# Reading a Protein Interface One Substitution at a Time

The target is a DUF2277 domain-containing protein from Bacteria, and the sequence shown may be only one domain of it. DUF stands for "domain of unknown function".

Target sequence: MCRSIKTLRGQEPPASDEEIRAAALQFVRKVSGYRAPAKRNEAAFQAAVEEIAASSRRLLASLVTR

The site combines helix residues, from Glu18 to Arg29 plus Phe45 and Gln46, with loop residues near the start of the chain and around Arg35. Its chemistry is mixed. Arg3, Lys6, Arg21, Arg29 and Arg35 are positively charged, Glu12, Glu18 and Glu19 are negatively charged, and Ala22, Ala23 and Leu25 offer small or greasy surface.

The binder is a minibinder of 89 residues.

Starting binder: SNPYELYLDMFKSAKGKERASRFVLDVFVDDGEEDVRAMVESGDKEGARELLKYVEEMLEAMEEMGFEDEKAREKLKEMREELKKLINQ

A model of the two together, with the target as the first chain:
């Protein structure tokens, strides 16, 4: 059974860049099936991680907390 | 870059932010335990040598930073021993 990606919403202080990037990296590894990209694919892999992290950061910043 | 190298870099970058360091360490251990199981099942010695390097580097980083997490340290030590066993089969 696959382990769930960890929830970052509602944290105080807000989720850090490291937390968001680690979650994004874990997601990309799981979705792509690549444990580690071949050297020729490293740039595309890293770009995907950064795009997911950026999107996640915007989502977390936009969510209303009490 | 190897995903474990990236996790290790994130762990070090989070120095002084205990929650963040712990989060990254937990992800490293989670992924590591899953990968160790897959490597053992498939007999992947090359992958095991590579992961072993990063497991040892994470243990060293924890010590250098004074980062205390007994459960994670124990899991990393268990992973280290399992990887060494696979490599030496």
């Amino acid at each position: 059974m696959c382990r769930s990606i960890k929830t970052l919403r509602g944290q105080e202080p807000p989720a850090s860049d490291e937390e968001i990037r680690a979650a994004a990296l874990q997601f990309v590894r799981k979705v792509s099936g690549y444990r580690a990209p071949a050297k020729r694919n490293e740039a595309a892999f890293q770009a995907a991680v950064e795009e997911i992290a950026a999107s996640s950061r915007r989502l977390l910043a936009s969510l209303v907390t009490r | 870059s190897n995903p474990y190298e990236l996790y290790l870099d994130m762990f070090k970058s989070a120095k002084g932010k205990e929650r963040a360091s712990r989060f990254v360490l937990d992800v490293f251990v989670d992924d590591g335990e899953e990968d160790v199981r897959a490597m053992v099942e498939s007999g992947d010695k090359e992958g095991a040598r590579e992961l072993l390097k990063y497991v040892e580097e994470m243990l060293e980083a924890m010590e250098e930073m004074g980062f205390e997490d007994e459960k994670a340290r124990e899991k990393l030590k268990e992973m280290r021993e399992e990887l060494k066993k696979l490599i030496n089969q």

Its first two helices make nearly all the contacts. On helix 1, Leu6, Tyr7 and Met10 pack against the target's helix residues. On helix 2, Phe23 covers a patch around target Lys6 and Ala22, Arg19 reaches Glu19 and the Pro13–Pro14 loop, and several aspartates face the target's arginines. Every structure and every binding outcome below is computed, not measured in a laboratory.

Each mutant is built on the best design so far and compared with it.

## Asp26Glu

Scoring Asp26Glu suggests unchanged binding to the target, so Asp26 stays. This residue sits on binder helix 2, where it forms a salt bridge with target Lys6. Glutamate has the same charge on a longer side chain, yet in the model it makes only slight contact with Lys6. That the prediction holds steady suggests this bridge contributes little on balance.

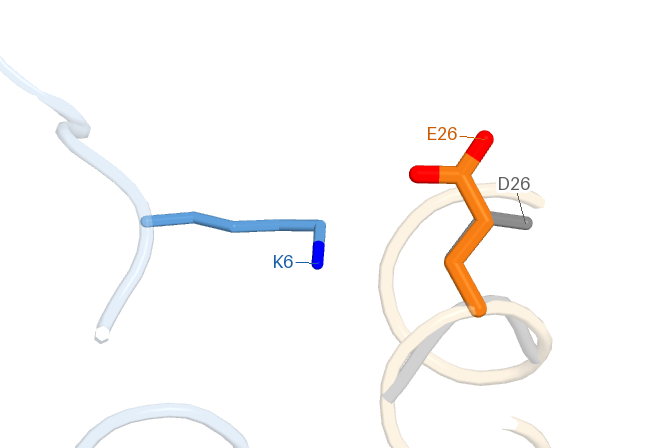
Close-up of Asp26Glu near target Lys6, with the old side chain in gray, the new one in orange and the target's residues in blue. Here and below, any dashes link polar atoms that lie close in one sampled model; the text follows the consensus of the predictions, so the two can differ.

## Leu6Gln

Introducing Leu6Gln into the binder increases its predicted affinity for the target, and the substitution is carried forward. Leu6, on helix 1, packs against target Leu25. Gln6 keeps that packing and adds a hydrogen bond to target Gln46. A likely reason is that a polar side chain can satisfy a polar neighbor that leucine cannot.

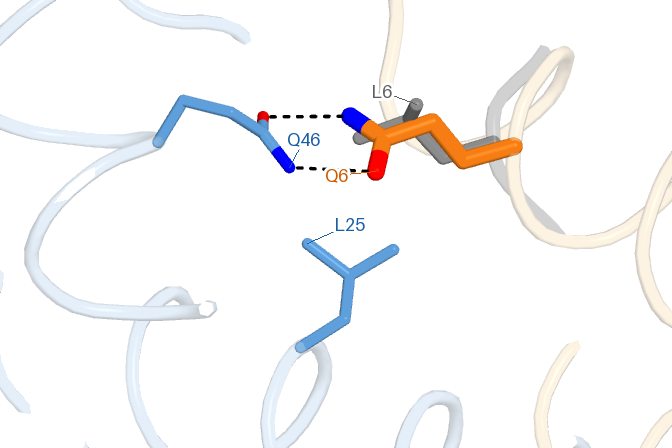
Close-up of Leu6Gln with target residues Leu25 and Gln46.

## Glu34Asp

Glu34Asp may render the binder, by prediction, equally potent at binding the target, and the best design so far keeps Glu34. On helix 2, Glu34 forms a salt bridge with target Lys30. The shorter Asp34 bridges both Lys30 and Arg3 in the model. The extra bridge brings no predicted gain, perhaps because charged groups give up contact with water to pair.

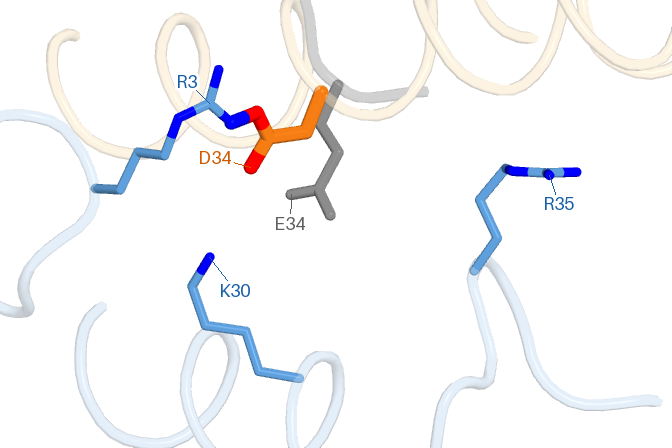
Close-up of Glu34Asp with target residues Arg3, Lys30 and Arg35.

## Met10Arg

Predicted binding affinity following Met10Arg turns out lower, and Met10 is retained. In the middle of helix 1, Met10 packs against target Glu18, Arg21 and Ala22. Arg10 still touches Glu18 and Arg21 but loses Ala22, and it brings a positive charge close to that of Arg21. Repulsion between the two, along with the lost nonpolar contact, probably outweighs any attraction to Glu18.

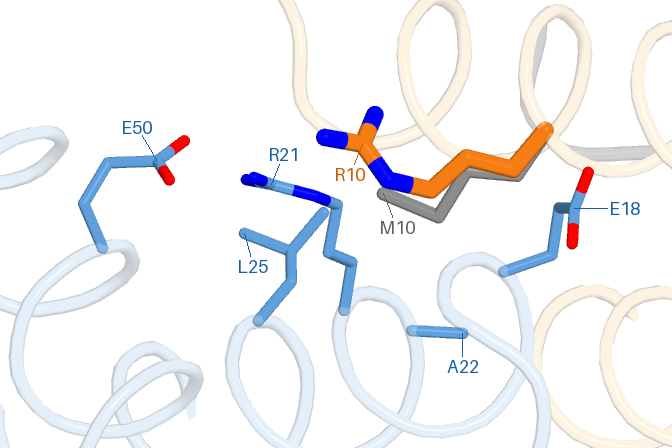
Close-up of Met10Arg among target residues Glu18, Arg21, Ala22, Leu25 and Glu50.

## Ser13Lys

Scoring Ser13Lys suggests unchanged binding to the target, so Ser13 stays. Ser13, further along helix 1, packs against target Glu18 and hydrogen-bonds to it. Lys13 keeps the packing but loses the hydrogen bond, and no salt bridge replaces it despite the opposite charges. Elsewhere Pro3 gains contact with target Phe45, Tyr7 with Arg29 and Met39 with Arg35, while Tyr4 loses Arg29. These small shifts may offset the lost hydrogen bond.

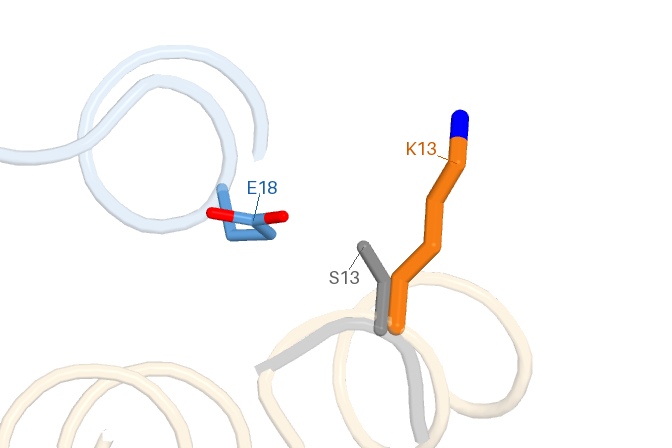
Close-up of Ser13Lys beside target Glu18.

## Asp35Glu

Introducing Asp35Glu into the binder decreases its predicted affinity for the target, and Asp35 is kept. Asp35, on helix 2, forms salt bridges with target Arg29 and Arg35 and packs against Arg35. Glu35 makes all the same contacts, so they do not explain the result. The differences lie elsewhere: Tyr4 gains a hydrogen bond to Arg29, while Pro3 loses Pro37 and Tyr7 loses Ala22. The longer side chain may disturb how the neighboring helix settles.

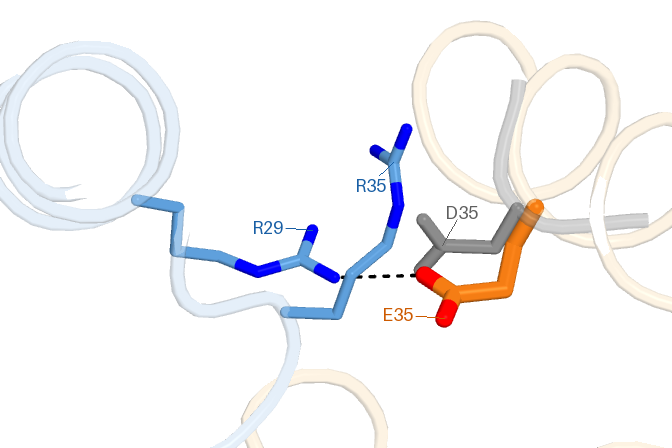
Close-up of Asp35Glu with target residues Arg29 and Arg35.

## Phe23Tyr

Phe23Tyr may render the binder, by prediction, more potent at binding the target than the best design so far, and it is carried forward. Phe23, on helix 2, packs against target Lys6, Leu8, Glu19, Ala22 and Ala23. Tyr23 keeps every one of these contacts and adds a hydrogen bond to the backbone of Lys6. The same shifts at Pro3, Tyr4, Tyr7 and Met39 appear here as in the Ser13Lys mutant, which showed no predicted gain, so the new hydrogen bond is the likelier source of the improvement.

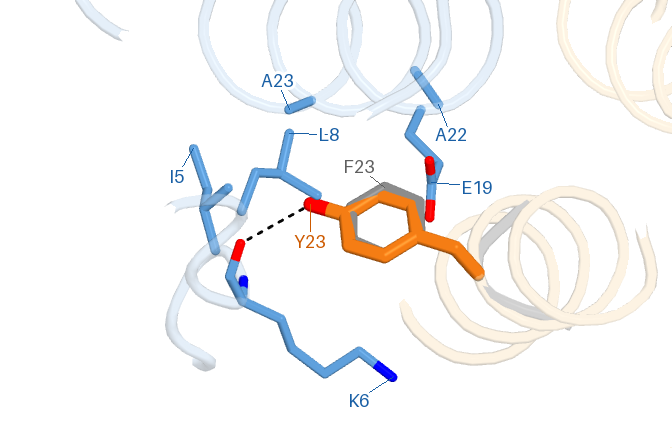
Close-up of Phe23Tyr with target residues Ile5, Lys6, Leu8, Glu19, Ala22 and Ala23.

## Glu34Asp/Ser42Glu

Predicted binding affinity following Glu34Asp/Ser42Glu turns out higher, and both substitutions are carried forward. In the current model, Glu34 packs against target Arg3 and bridges Arg3 and Lys30; Asp34 makes only slight contact there. Ser42, near the end of helix 2, has no steady contact, whereas Glu42 forms a salt bridge with target Arg35. Binder Glu33 also gains a bridge to Arg3, although binder Lys75 now lies near that same positive charge.

Glu34Asp alone gave no predicted change earlier, which points toward Glu42. That test used an earlier background, however, so the credit is not settled.

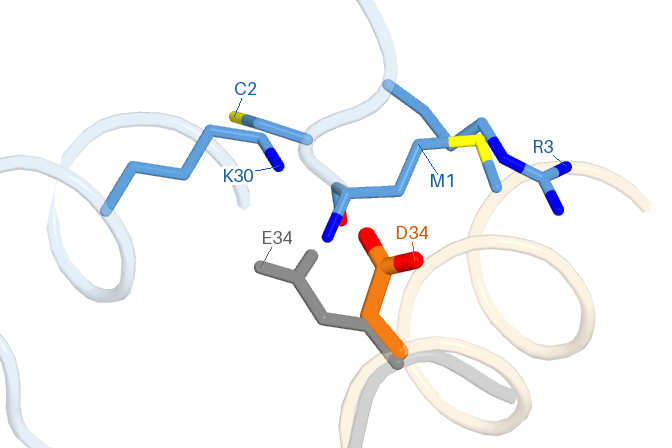
Close-up of Glu34Asp with target residues Met1, Cys2, Arg3 and Lys30.

## Val27Ala

Scoring Val27Ala suggests better binding to the target, and the substitution is carried forward. Val27, on helix 2, packs against target Gln26, and the smaller Ala27 still does. Elsewhere Tyr7 loses contact with Arg29, and Asp31 loses its hydrogen bond to Gln26. Nothing in these contacts accounts for the predicted gain. At most, they show that the position does not need valine's bulk.

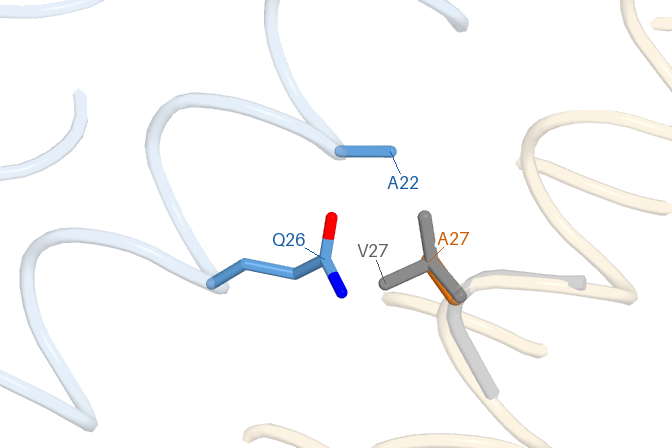
Close-up of Val27Ala with target residues Ala22 and Gln26.

## Val24Tyr

Introducing Val24Tyr into the binder sharply decreases its predicted affinity for the target, and Val24 is retained. Val24 sits on helix 2 and packs against target Glu18. With tyrosine there, the modelling does not settle on a reliable arrangement of the two proteins, so there are no new contacts to interpret. Tyrosine is much larger than valine, and the interface may have no room for it.

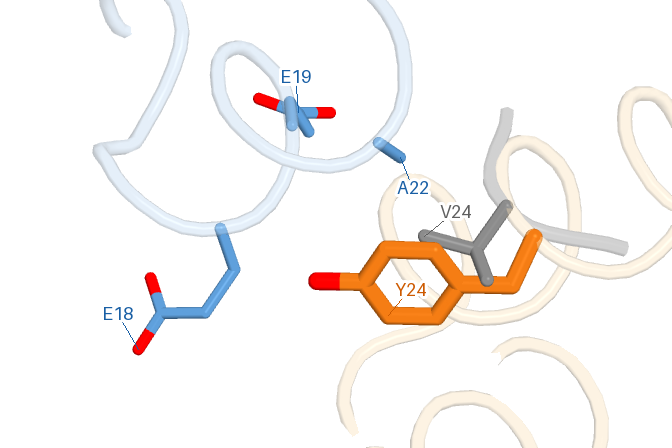
Close-up of Val24Tyr with target residues Glu18, Glu19 and Ala22.

## Arg37Ile

Arg37Ile may render the binder, by prediction, equally potent at binding the target, and Arg37 stays. Arg37, on helix 2, makes only slight contact with target Met1, and Ile37 does no more. Exchanging a charged side chain for a greasy one probably matters little where the target is scarcely in reach.

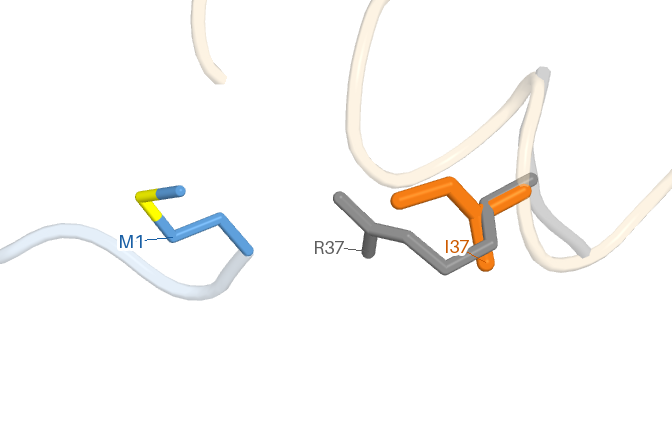
Close-up of Arg37Ile near target Met1.

## Arg19Tyr

Predicted binding affinity following Arg19Tyr turns out lower, and Arg19 is kept. At the start of helix 2, Arg19 packs against target Gln11, hydrogen-bonds to the backbone of Pro13 and Pro14, and forms a salt bridge with Glu19. Tyr19 makes only slight contact with Glu12, Pro13 and Glu19. Tyrosine carries no positive charge to pair with Glu19, a plausible reason for the loss. Binder Lys75 also moves away from Arg3, but that relief does not rescue the mutant.

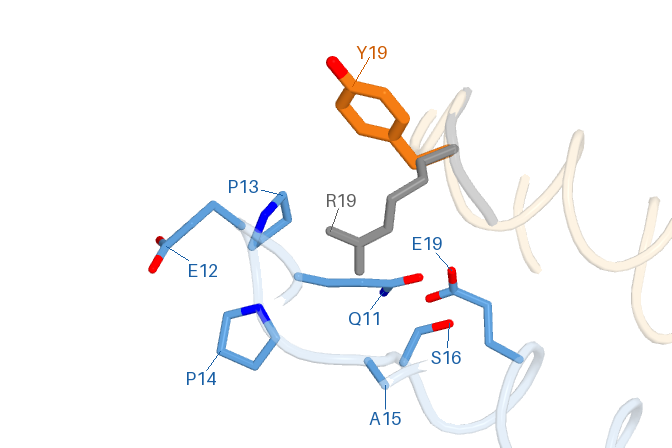
Close-up of Arg19Tyr with target residues Gln11, Glu12, Pro13, Pro14, Ala15, Ser16 and Glu19.

## Gln6Leu

Scoring Gln6Leu suggests poorer binding to the target, so Gln6 stays. This mutant restores the original leucine in the improved background. Leu6 packs against target Leu25 and Gln46 but cannot hydrogen-bond to Gln46. Met10 gains Leu25 and loses Glu18, while Met39 loses Arg35. The result mirrors the earlier Leu6Gln mutant and supports the same inference: the hydrogen bond is worth more here than extra greasy contact.

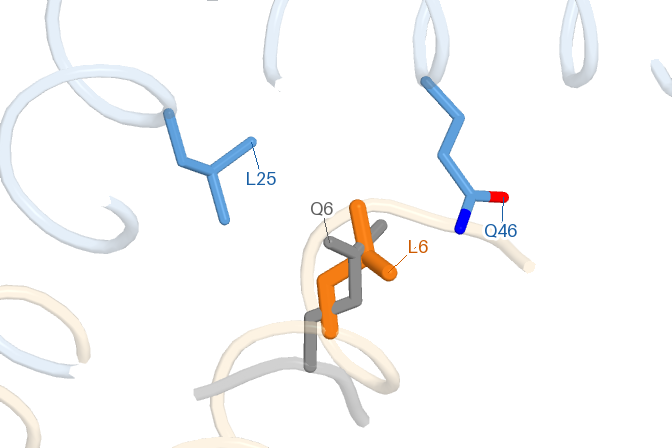
Close-up of Gln6Leu with target residues Leu25 and Gln46.

## Tyr23Phe

Introducing Tyr23Phe into the binder decreases its predicted affinity for the target, and Tyr23 is retained. Phe23 packs against the same five target residues, Lys6, Leu8, Glu19, Ala22 and Ala23, but loses the hydrogen bond to the backbone of Lys6. No other contact changes, so this is a clean comparison, and it suggests that the hydroxyl group earns its place.

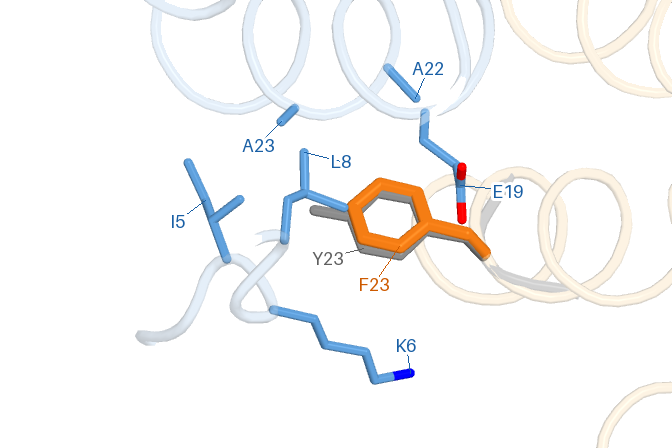
Close-up of Tyr23Phe with target residues Ile5, Lys6, Leu8, Glu19, Ala22 and Ala23.

## Ala14Leu

Ala14Leu may render the binder, by prediction, less potent at binding the target than the best design so far, and Ala14 stays. Ala14, near the end of helix 1, packs against target Glu18, as does Leu14. Around it, however, Ser13 loses both its hydrogen bond and its packing with Glu18, and Lys17 loses its salt bridge there. Asp34 gains a bridge to Lys30. The larger side chain probably crowds out its neighbors' polar contacts.

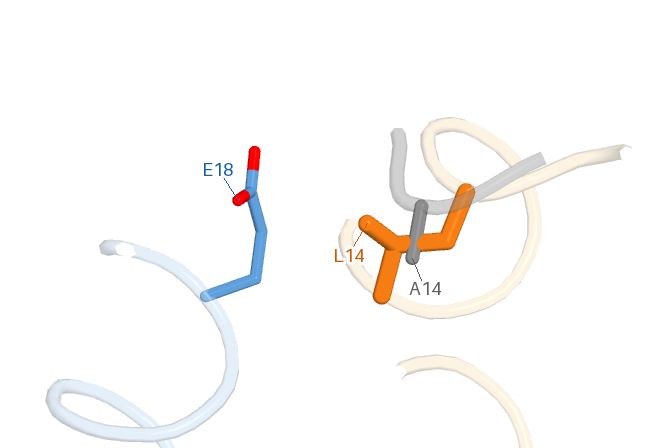
Close-up of Ala14Leu beside target Glu18.

## Ala14Ser

Predicted binding affinity following Ala14Ser turns out unchanged, and Ala14 is kept. Ser14 packs against target Glu18 just as alanine does, without a hydrogen bond to it. Glu33 loses its salt bridge with Arg3 elsewhere. Serine is nearly as small as alanine, which may be why it is tolerated where leucine is not.

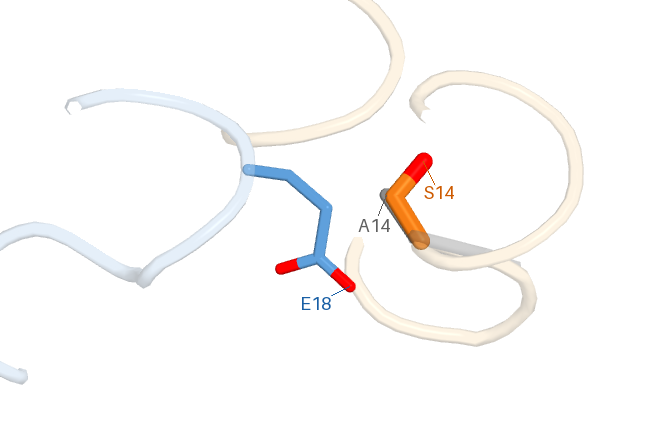
Close-up of Ala14Ser beside target Glu18.

## Asp35Leu/Glu42Asp

Scoring Asp35Leu/Glu42Asp suggests much poorer binding to the target, and neither substitution is kept. Asp35 bridges target Arg29 and packs against Arg35; Leu35 packs against both arginines but cannot pair with their charge. Asp42 keeps Glu42's salt bridge with Arg35. Elsewhere Tyr4, Asp31 and Asp34 gain polar contacts, while Pro3 loses Arg29, Tyr7 loses Ala22 and Glu33 loses Arg3. The lost charge at position 35 is a reasonable suspect, but the two substitutions were not separated.

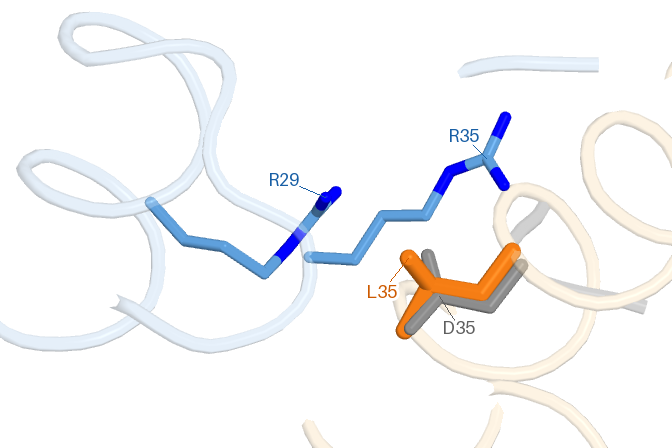
Close-up of Asp35Leu with target residues Arg29 and Arg35.

## The final design

The best design overall carries Leu6Gln, Phe23Tyr, Val27Ala, Glu34Asp and Ser42Glu. It is predicted to bind far better than the starting binder, and its modelled interface is confident.

Final binder: SNPYEQYLDMFKSAKGKERASRYVLDAFVDDGEDDVRAMVEEGDKEGARELLKYVEEMLEAMEEMGFEDEKAREKLKEMREELKKLINQ

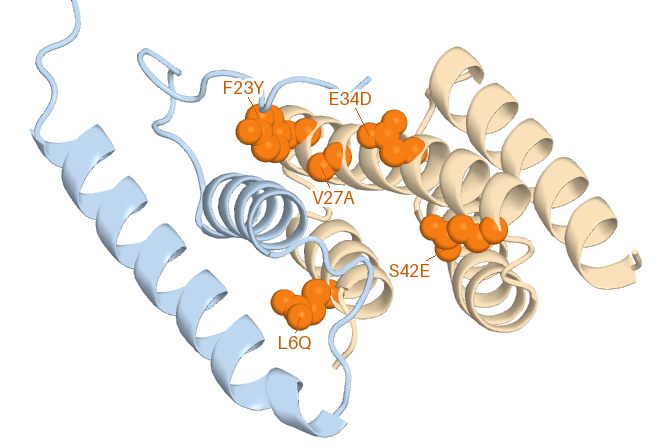
The whole final complex, with the target in pale blue, the binder in pale orange and the side chains that differ from the start as orange spheres.

## What this target wants from a binder

The predictions favor a binder that keeps its packing and adds polar contacts where the target offers partners. Position 23 shows this best: an aromatic ring covers the patch around Lys6 and Ala22, and tyrosine's hydroxyl group adds a hydrogen bond to the Lys6 backbone. Position 6 follows the same logic, with glutamine serving both Leu25 and Gln46. Both preferences hold in forward and reverse tests.

Charge should complement the target. Arginine at position 19 suits Glu19 and the proline loop. Aspartate is the best choice tried at position 35, facing Arg29 and Arg35, although the contacts do not show why glutamate is poorer. An acidic residue at position 42 can reach Arg35, but its benefit was only seen alongside a second substitution. A positive charge at position 10, next to Arg21, is best avoided; methionine does better there.

Size matters near Glu18. Position 14 favors a small residue, alanine or serine, and position 24 accepts valine but not tyrosine. Alanine is also favored at position 27, for reasons the contacts leave open. Positions 13, 26 and 37 tolerated the single changes tried, so they look like less promising places to seek large gains.